# Minibinder substitutions against a DUF4422 domain

Target, a bacterial DUF4422 domain-containing protein: MQKYDVILPVKRNYYIEIVRSQYEHAHYKKDLDEVEKIISEKYPGYLDAFTKVMNRRKLHILNMFVMKKELFNQYCNWLFGILFELEKRINISKYDVYEARIFGFMSERLFNVWLEQQNLKTCDVPVIFLENINWSKKITNFLKRKFIGRIN

Starting design, a 68-residue minibinder: QRRAYLNGAEVGELKFDGEEYVLVVDKEAAERYANYIMVSYTDDTITLLNIDTGERITKDTDEFFNRN

This is the structural model for those sequences.
Amino acid sequence: MQKYDVILPVKRNYYIEIVRSQYEHAHYKKDLDEVEKIISEKYPGYLDAFTKVMNRRKLHILNMFVMKKELFNQYCNWLFGILFELEKRINISKYDVYEARIFGFMSERLFNVWLEQQNLKTCDVPVIFLENINWSKKITNFLKRKFIGRIN
Amino acid sequence: QRRAYLNGAEVGELKFDGEEYVLVVDKEAAERYANYIMVSYTDDTITLLNIDTGERITKDTDEFFNRN
């Protein structure tokens, strides 16, 4: 387990992530072309990875991961190097909802681009969604039932 | 234990189920933070912004990963 640099949910068909954002994809296409231009100018070594990822049907789409801080710092410095340049070129307001939606769309895809270019050992694992996870309440309630049952 | 983060918020952890490793995710936490997007990252802070409300959450970058 410790031999992996990044642990991720298994890749998903990005069609499945789409229902909420299908309308937004048409509006972001022009901005995505600008991201490609930024990569070609600022990070040209990532351009092949960008093209490969854009031609895939399956991506890591949840922005969910397990990785060490040093590696996350490298990713974020690269990512925001692109996103803040995009912000300047398309003249959008810092830290408003519109910018955040653009950043969310781009970061979902750019994470896959960064990961494609890195020489990292990755492991894709299944994801289980559980309702009402409350470990401290579960333990407390278990003990209460055990002691109350002994009295009766 | 290794924690799983969604958009900069802790939502679960990596667990071994006796055969394989699995990401176990709190469904309510995942649904709550699905609408937050990371809008900045510095050595000191991570900033998330809710895409529906504009609510801003700022977290300490060191505490994000250094909870042992």
């Amino acid at each position: 387990m410790q031999k992996y640099d990044v642990i991720l949910p298994v890749k998903r068909n990005y069609y499945i992530e789409i229902v909420r954002s299908q309308y937004e994809h048409a509006h972001y296409k022009k901005d995505l072309d600008e991201v490609e231009k930024i990569i070609s100018e600022k990070y040209p070594g990532y351009l092949d990875a960008f093209t490969k990822v854009m031609n895939r049907r399956k991506l890591h789409i949840l922005n969910m991961f397990v990785m060490k801080k040093e590696l996350f710092n490298q990713y974020c410095n690269w990512l925001f190097g692109i996103l803040f340049e995009l912000e300047k070129r398309i003249n959008i307001s810092k830290y408003d909802v519109y910018e955040a939606r653009i950043f969310g769309f781009m970061s979902e895809r750019l994470f896959n681009v960064w990961l494609e270019q890195q020489n990292l050992k990755t492991c894709d694992v299944p994801v289980i969604f559980l309702e009402n996870i409350n470990w401290s309440k579960k333990i407390t309630n278990f003990l209460k039932r055990k002691f109350i049952g002994r009295i009766n | 234990q290794r924690r799983a983060y969604l958009n900069g918020a802790e939502v679960g952890e990596l667990k071994f189920d006796g055969e394989e490793y699995v990401l176990v995710v709190d469904k309510e936490a995942a649904e709550r933070y699905a609408n937050y997007i990371m809008v900045s990252y510095t050595d000191d802070t991570i900033t998330l912004l809710n895409i529906d409300t504009g609510e801003r959450i700022t977290k300490d970058t060191d505490e994000f990963f250094n909870r042992n």

The binder starts with two backbone pairings: Y5 and N7 hydrogen-bond to target F65 and N63, and its third strand runs along target P126 to L130. Its fourth strand meets a largely hydrophobic helical surface, including target F72, F80, A100 and F103. All structures and binding outcomes here are computed, not measured.

## Round 1: I37->T, L49->M

Between the starting design and the I37->T, L49->M variant, the predicted better binder is the variant. Binder T37, on the fourth strand, keeps target A100 and G104 but leaves F103. On the fifth strand, M49 keeps target Y95 and A100 but leaves V97. Binder S40 also loses its hydrogen bond to target Y95, so the contacts do not explain the gain. Both substitutions carry forward.

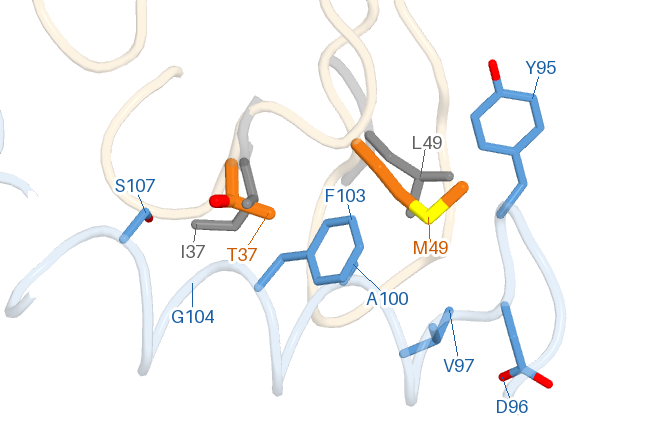
I37->T and L49->M near target Y95, A100 and F103, with old side chains gray, new ones orange and target residues blue. Only one of the repeated predictions is pictured each time, with dashes for its possible hydrogen bonds; a bond that most other predictions lack is treated as absent in the text.

## Round 2: M38->S, Y41->I, M49->Y

The complex bearing M38->S, Y41->I and M49->Y is predicted to be far looser than with the best design so far. No reliable pose emerges. Binder M38 and Y41 previously covered target F72, C76 and F80, and Y41 hydrogen-bonded to target N73. Shrinking both plausibly uncovers this hydrophobic patch, though the bulkier binder Y49 may also contribute.

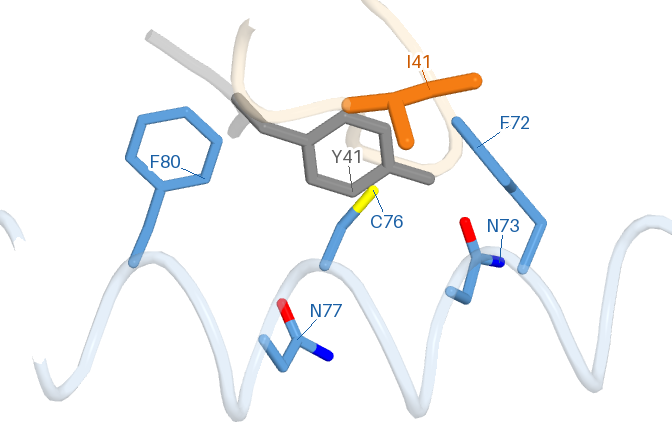
Y41->I near target F72, N73 and F80, with the variant overlaid on the earlier pose.

## Round 3: V25->K, T53->F

With V25->K and T53->F, predicted binding weakens sharply, and the binder's placement becomes uncertain. Binder V25 sat against target M64, V127 and F129, where lysine would bring a charge among nonpolar side chains. That seems the likelier cause, since loop residue T53 only grazed target V97.

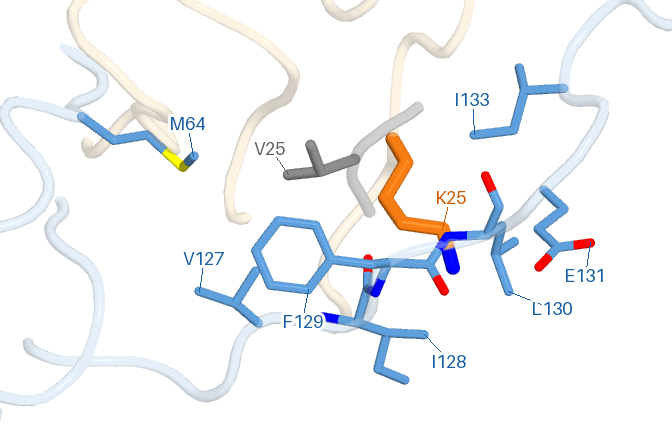
V25->K near target M64, V127 and F129, with the variant overlaid on the earlier pose.

## Round 4: L6->A, K27->R

Of the best design so far and the L6->A, K27->R variant, neither is predicted to bind better. Binder A6 still reaches target M64. In the helix, R27 preserves lysine's salt bridge to target E131 and backbone bond to L130, as suits another long, positive side chain. Binder A30 loses target F129. Neither substitution is kept.

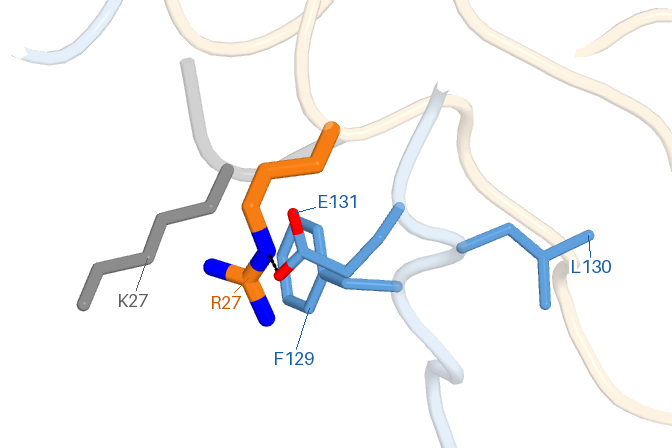
K27->R beside target F129, L130 and E131.

## Round 5: R2->Y, D26->W

The complex with R2->Y and D26->W is likely looser than with the best design so far. Binder Y2 adds target M1 and K68 to arginine's contact with V66. At the end of the third strand, however, W26 gives up target I133 and only brushes L130. Binder L23 and A30 lose target V125 and F129 respectively, suggesting that the added bulk disturbs the fit along this edge.

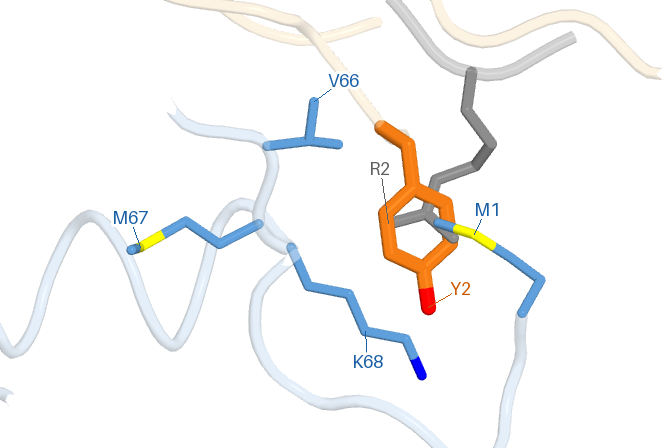
R2->Y near target M1, V66 and K68, with the old binder overlaid on the new pose.

## Round 6: R2->Y, Y41->K

With R2->Y and Y41->K, modelled binding weakens greatly. Binder Y2 gains hydrogen bonds to the backbone of target M1 and Y4. K41 still bonds to target N73 and touches C76 and F80, but loses F72, while binder V39 and R56 leave target Y95. Lysine may be a poor replacement for a ring on this patch, although its effect is not isolated.

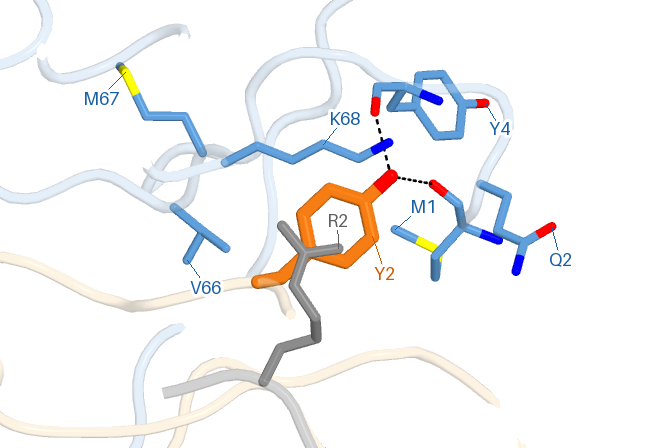
R2->Y near target M1, Y4 and V66, with the old binder overlaid on the new pose.

## Round 7: N7->L, D26->L

Against the N7->L, D26->L variant, the best design so far is predicted to be much the better binder. The variant finds no dependable pose. Binder N7 hydrogen-bonded to target N63 through both backbone and side chain, and leucine cannot supply the side-chain bond. L26 also puts a hydrophobic group where aspartate met target I133. Either could be responsible.

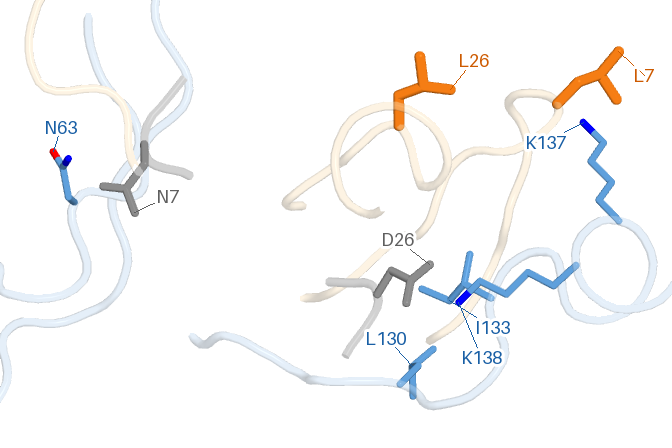
N7->L and D26->L near target N63, L130 and I133, with the variant overlaid on the earlier pose.

## Round 8: V39->N, M49->A

The complex carrying V39->N and M49->A is expected to be far looser than with the best design so far, and its geometry is unresolved. Both original side chains lay against target Y95 and A100, with binder V39 also reaching F103. Making one polar and trimming the other probably removes much of that nonpolar packing.

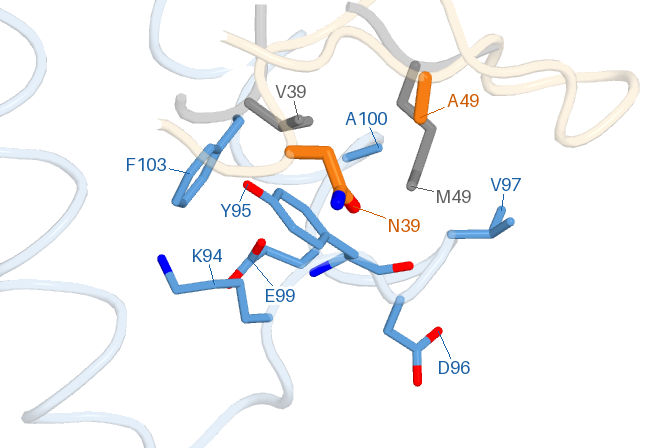
V39->N and M49->A near target Y95, A100 and F103, with the variant overlaid on the earlier pose.

## Round 9: D26->N, V39->I

With D26->N and V39->I, predicted binding holds steady. Binder N26 trades contact with target I133 for a hydrogen bond to N132. I39 retains target Y95, A100 and F103, and binder M49 picks up V97. Unlike asparagine, isoleucine preserves valine's branched, nonpolar character, which may be why it fits. Neither substitution carries forward.

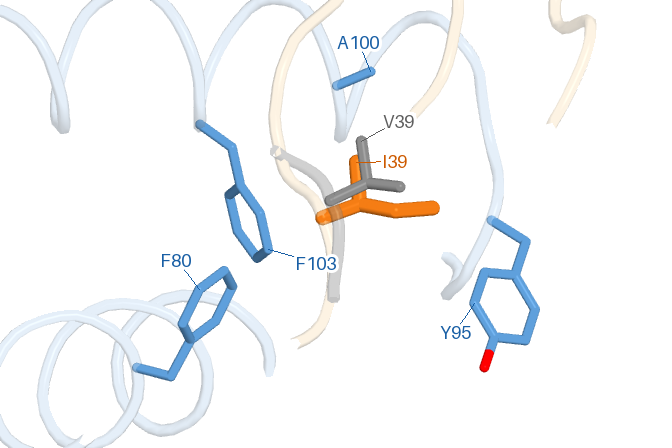
V39->I among target F80, Y95, A100 and F103.

## Round 10: D26->S, E28->Q

Between the best design so far and the D26->S, E28->Q variant, the prediction favors neither. Binder S26 touches target I133 as aspartate did. In the helix, E28 had no stable contact, and Q28 only skims target L130 and N132. Neither negative charge appears essential, and the variant is set aside.

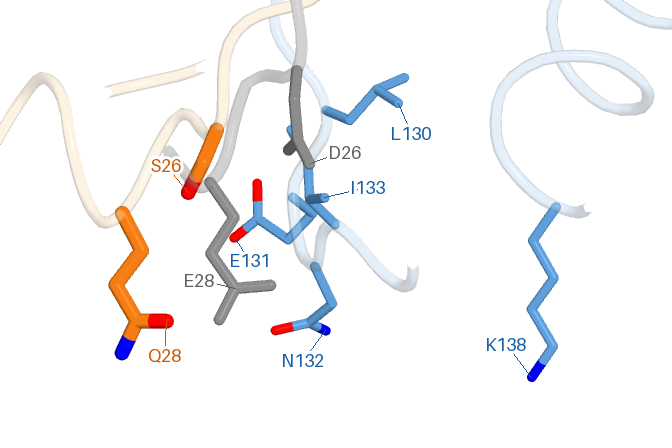
D26->S and E28->Q near target L130, N132 and I133.

## Round 11: E28->P, D52->A, R56->K

The complex bearing E28->P, D52->A and R56->K is likely about as tight as with the best design so far. Binder P28 gains contact with target E131. Loop residue A52 is as marginal to target R101 as D52 is at this stage, and K56, on the sixth strand, keeps arginine's contact with target Y95. None is retained.

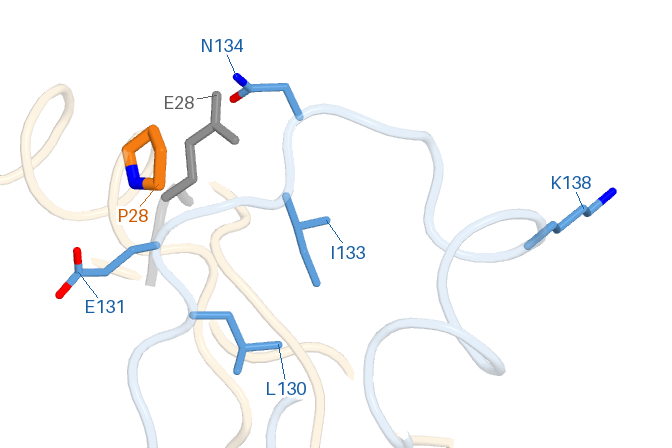
E28->P near target L130, E131 and I133.

## Round 12: R2->K, A4->L, R56->Q

With R2->K, A4->L and R56->Q, computed binding weakens. Binder K2 adds a bond to the backbone of target Y4, and L4 presses on target M64, V66 and W135, where alanine made little contact. But Q56 leaves target Y95, binder N7 loses its side-chain bond to target N63, and binder V25 loses target M64. The larger L4 may displace these neighbors.

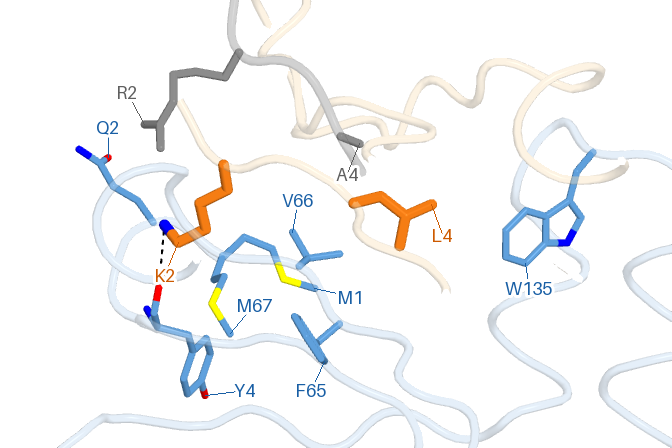
R2->K and A4->L near target Y4, V66 and W135, with the old binder overlaid on the new pose.

## Round 13: Y21->W, D62->S

Of the best design so far and the Y21->W, D62->S variant, the predicted better binder is the variant. On the third strand, W21 rests against target M1, which tyrosine now only grazes. Binder R2 and L14 also engage that methionine, and S40 regains its bond to target Y95. Loop residue S62 gives up a salt bridge to target K69, while binder M38 and Y41 lose target C76 and F72 respectively. Better packing around target M1 may outweigh these losses. Both substitutions carry forward.

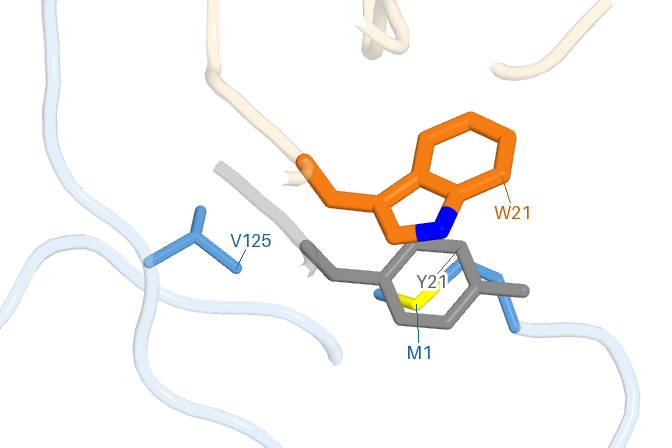
Y21->W beside target M1 and V125.

## Round 14: D26->G, N50->G, F64->W

The complex with D26->G, N50->G and F64->W is likely tighter than with the best design so far. Binder F64, in a loop, scarcely reached target K69. W64 lies against target F65, K69 and F72 and hydrogen-bonds to the backbone of M67, something phenylalanine's ring cannot do. Both glycines remain peripheral, like the residues they replace. Tryptophan is a plausible source of the gain, but is not tested alone. All three carry forward.

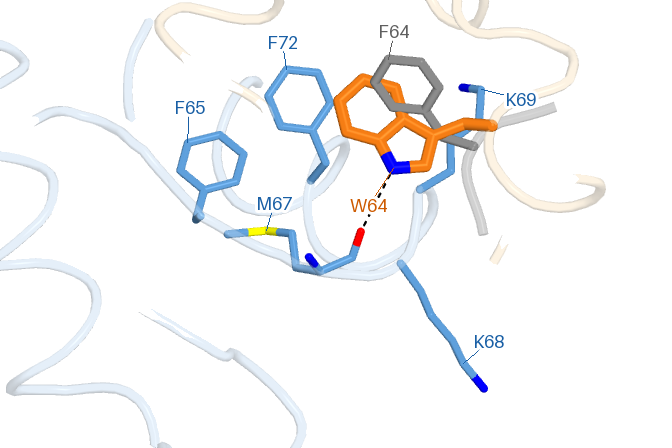
F64->W among target F65, M67, K69 and F72.

## Round 15: A4->M, L23->M, K27->N

With A4->M, L23->M and K27->N, predicted binding weakens severely. Binder M4 stays marginal, and M23 adds target I7 and L8 to leucine's contacts with P9, V125 and V127. The neutral N27 loses the salt bridge to target E131. Binder D44 also loses a salt bridge to target K69, and W64 its bond to target M67. These polar losses may outweigh the extra packing.

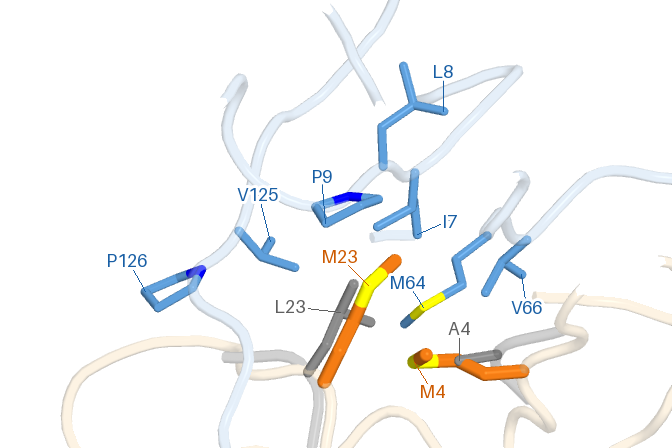
L23->M and A4->M near target I7, P9, V66 and V125.

## Round 16: F16->K, L23->Y, V25->F

Against the F16->K, L23->Y, V25->F variant, the best design so far is predicted to bind far better. Binder position 16 has no stable contact either way. Y23 reaches further, bonding to the backbone of target I7 and V66, while F25 keeps valine's partners. Yet binder N7 loses its side-chain bond to target N63, and binder L14 and W21 leave target M1. The two rings may be too large to seat the sheet as before.

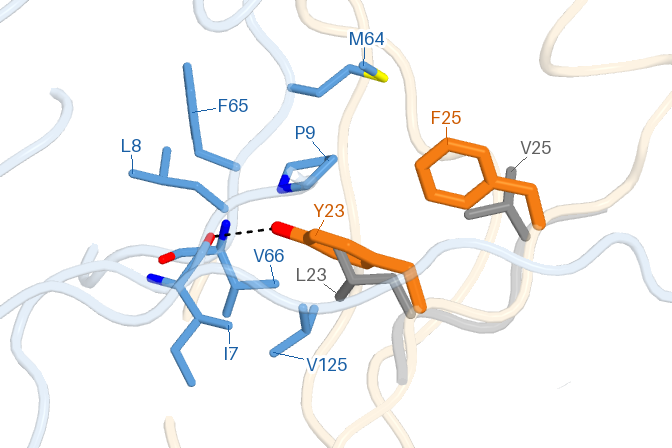
L23->Y and V25->F near target I7, P9, M64 and V66.

## The resulting design

The overall best design comes from round 14: QRRAYLNGAEVGELKFDGEEWVLVVGKEAAERYANYTMVSYTDDTITLMGIDTGERITKDTSEWFNRN

It carries Y21->W, D26->G, I37->T, L49->M, N50->G, D62->S and F64->W. It is predicted to bind far better than the starting design, with a confidently modelled interface.

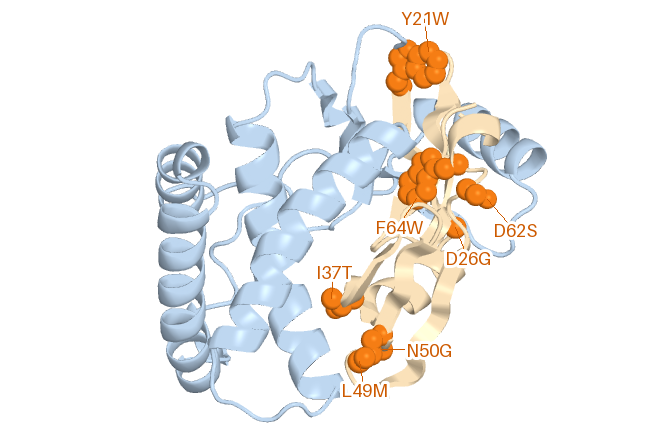
The final complex, with the target pale blue, the binder pale orange and side chains that differ from the start as orange spheres.

## What the target wants

The predictions favor keeping both backbone pairings, with binder N7 bonding to target N63 and the medium-sized hydrophobic L23 and V25 covering target P9, M64 and V127. A positive side chain at binder 27, lysine or arginine, suits target E131.

On the helical surface, they favor binder M38 against target F72, an aromatic Y41 over target C76 and F80, valine or isoleucine at 39 against target F103, and M49 against target A100. Tryptophans at binder 21 and 64, meeting target M1 and the F65 to F72 region, both appear in variants with better predicted binding. Binder 26 accepts small or polar residues.

Since every round combines substitutions, the cautions are inferences too. The predictions disfavor charge or greater bulk at binder 25, replacing L23 or Y41, enlarging A4, large hydrophobic residues at 26, and stripping nonpolar surface from 38, 39 and 49. Extra contacts alone are a poor guide, because several variants gain them while losing established ones and are predicted to bind worse.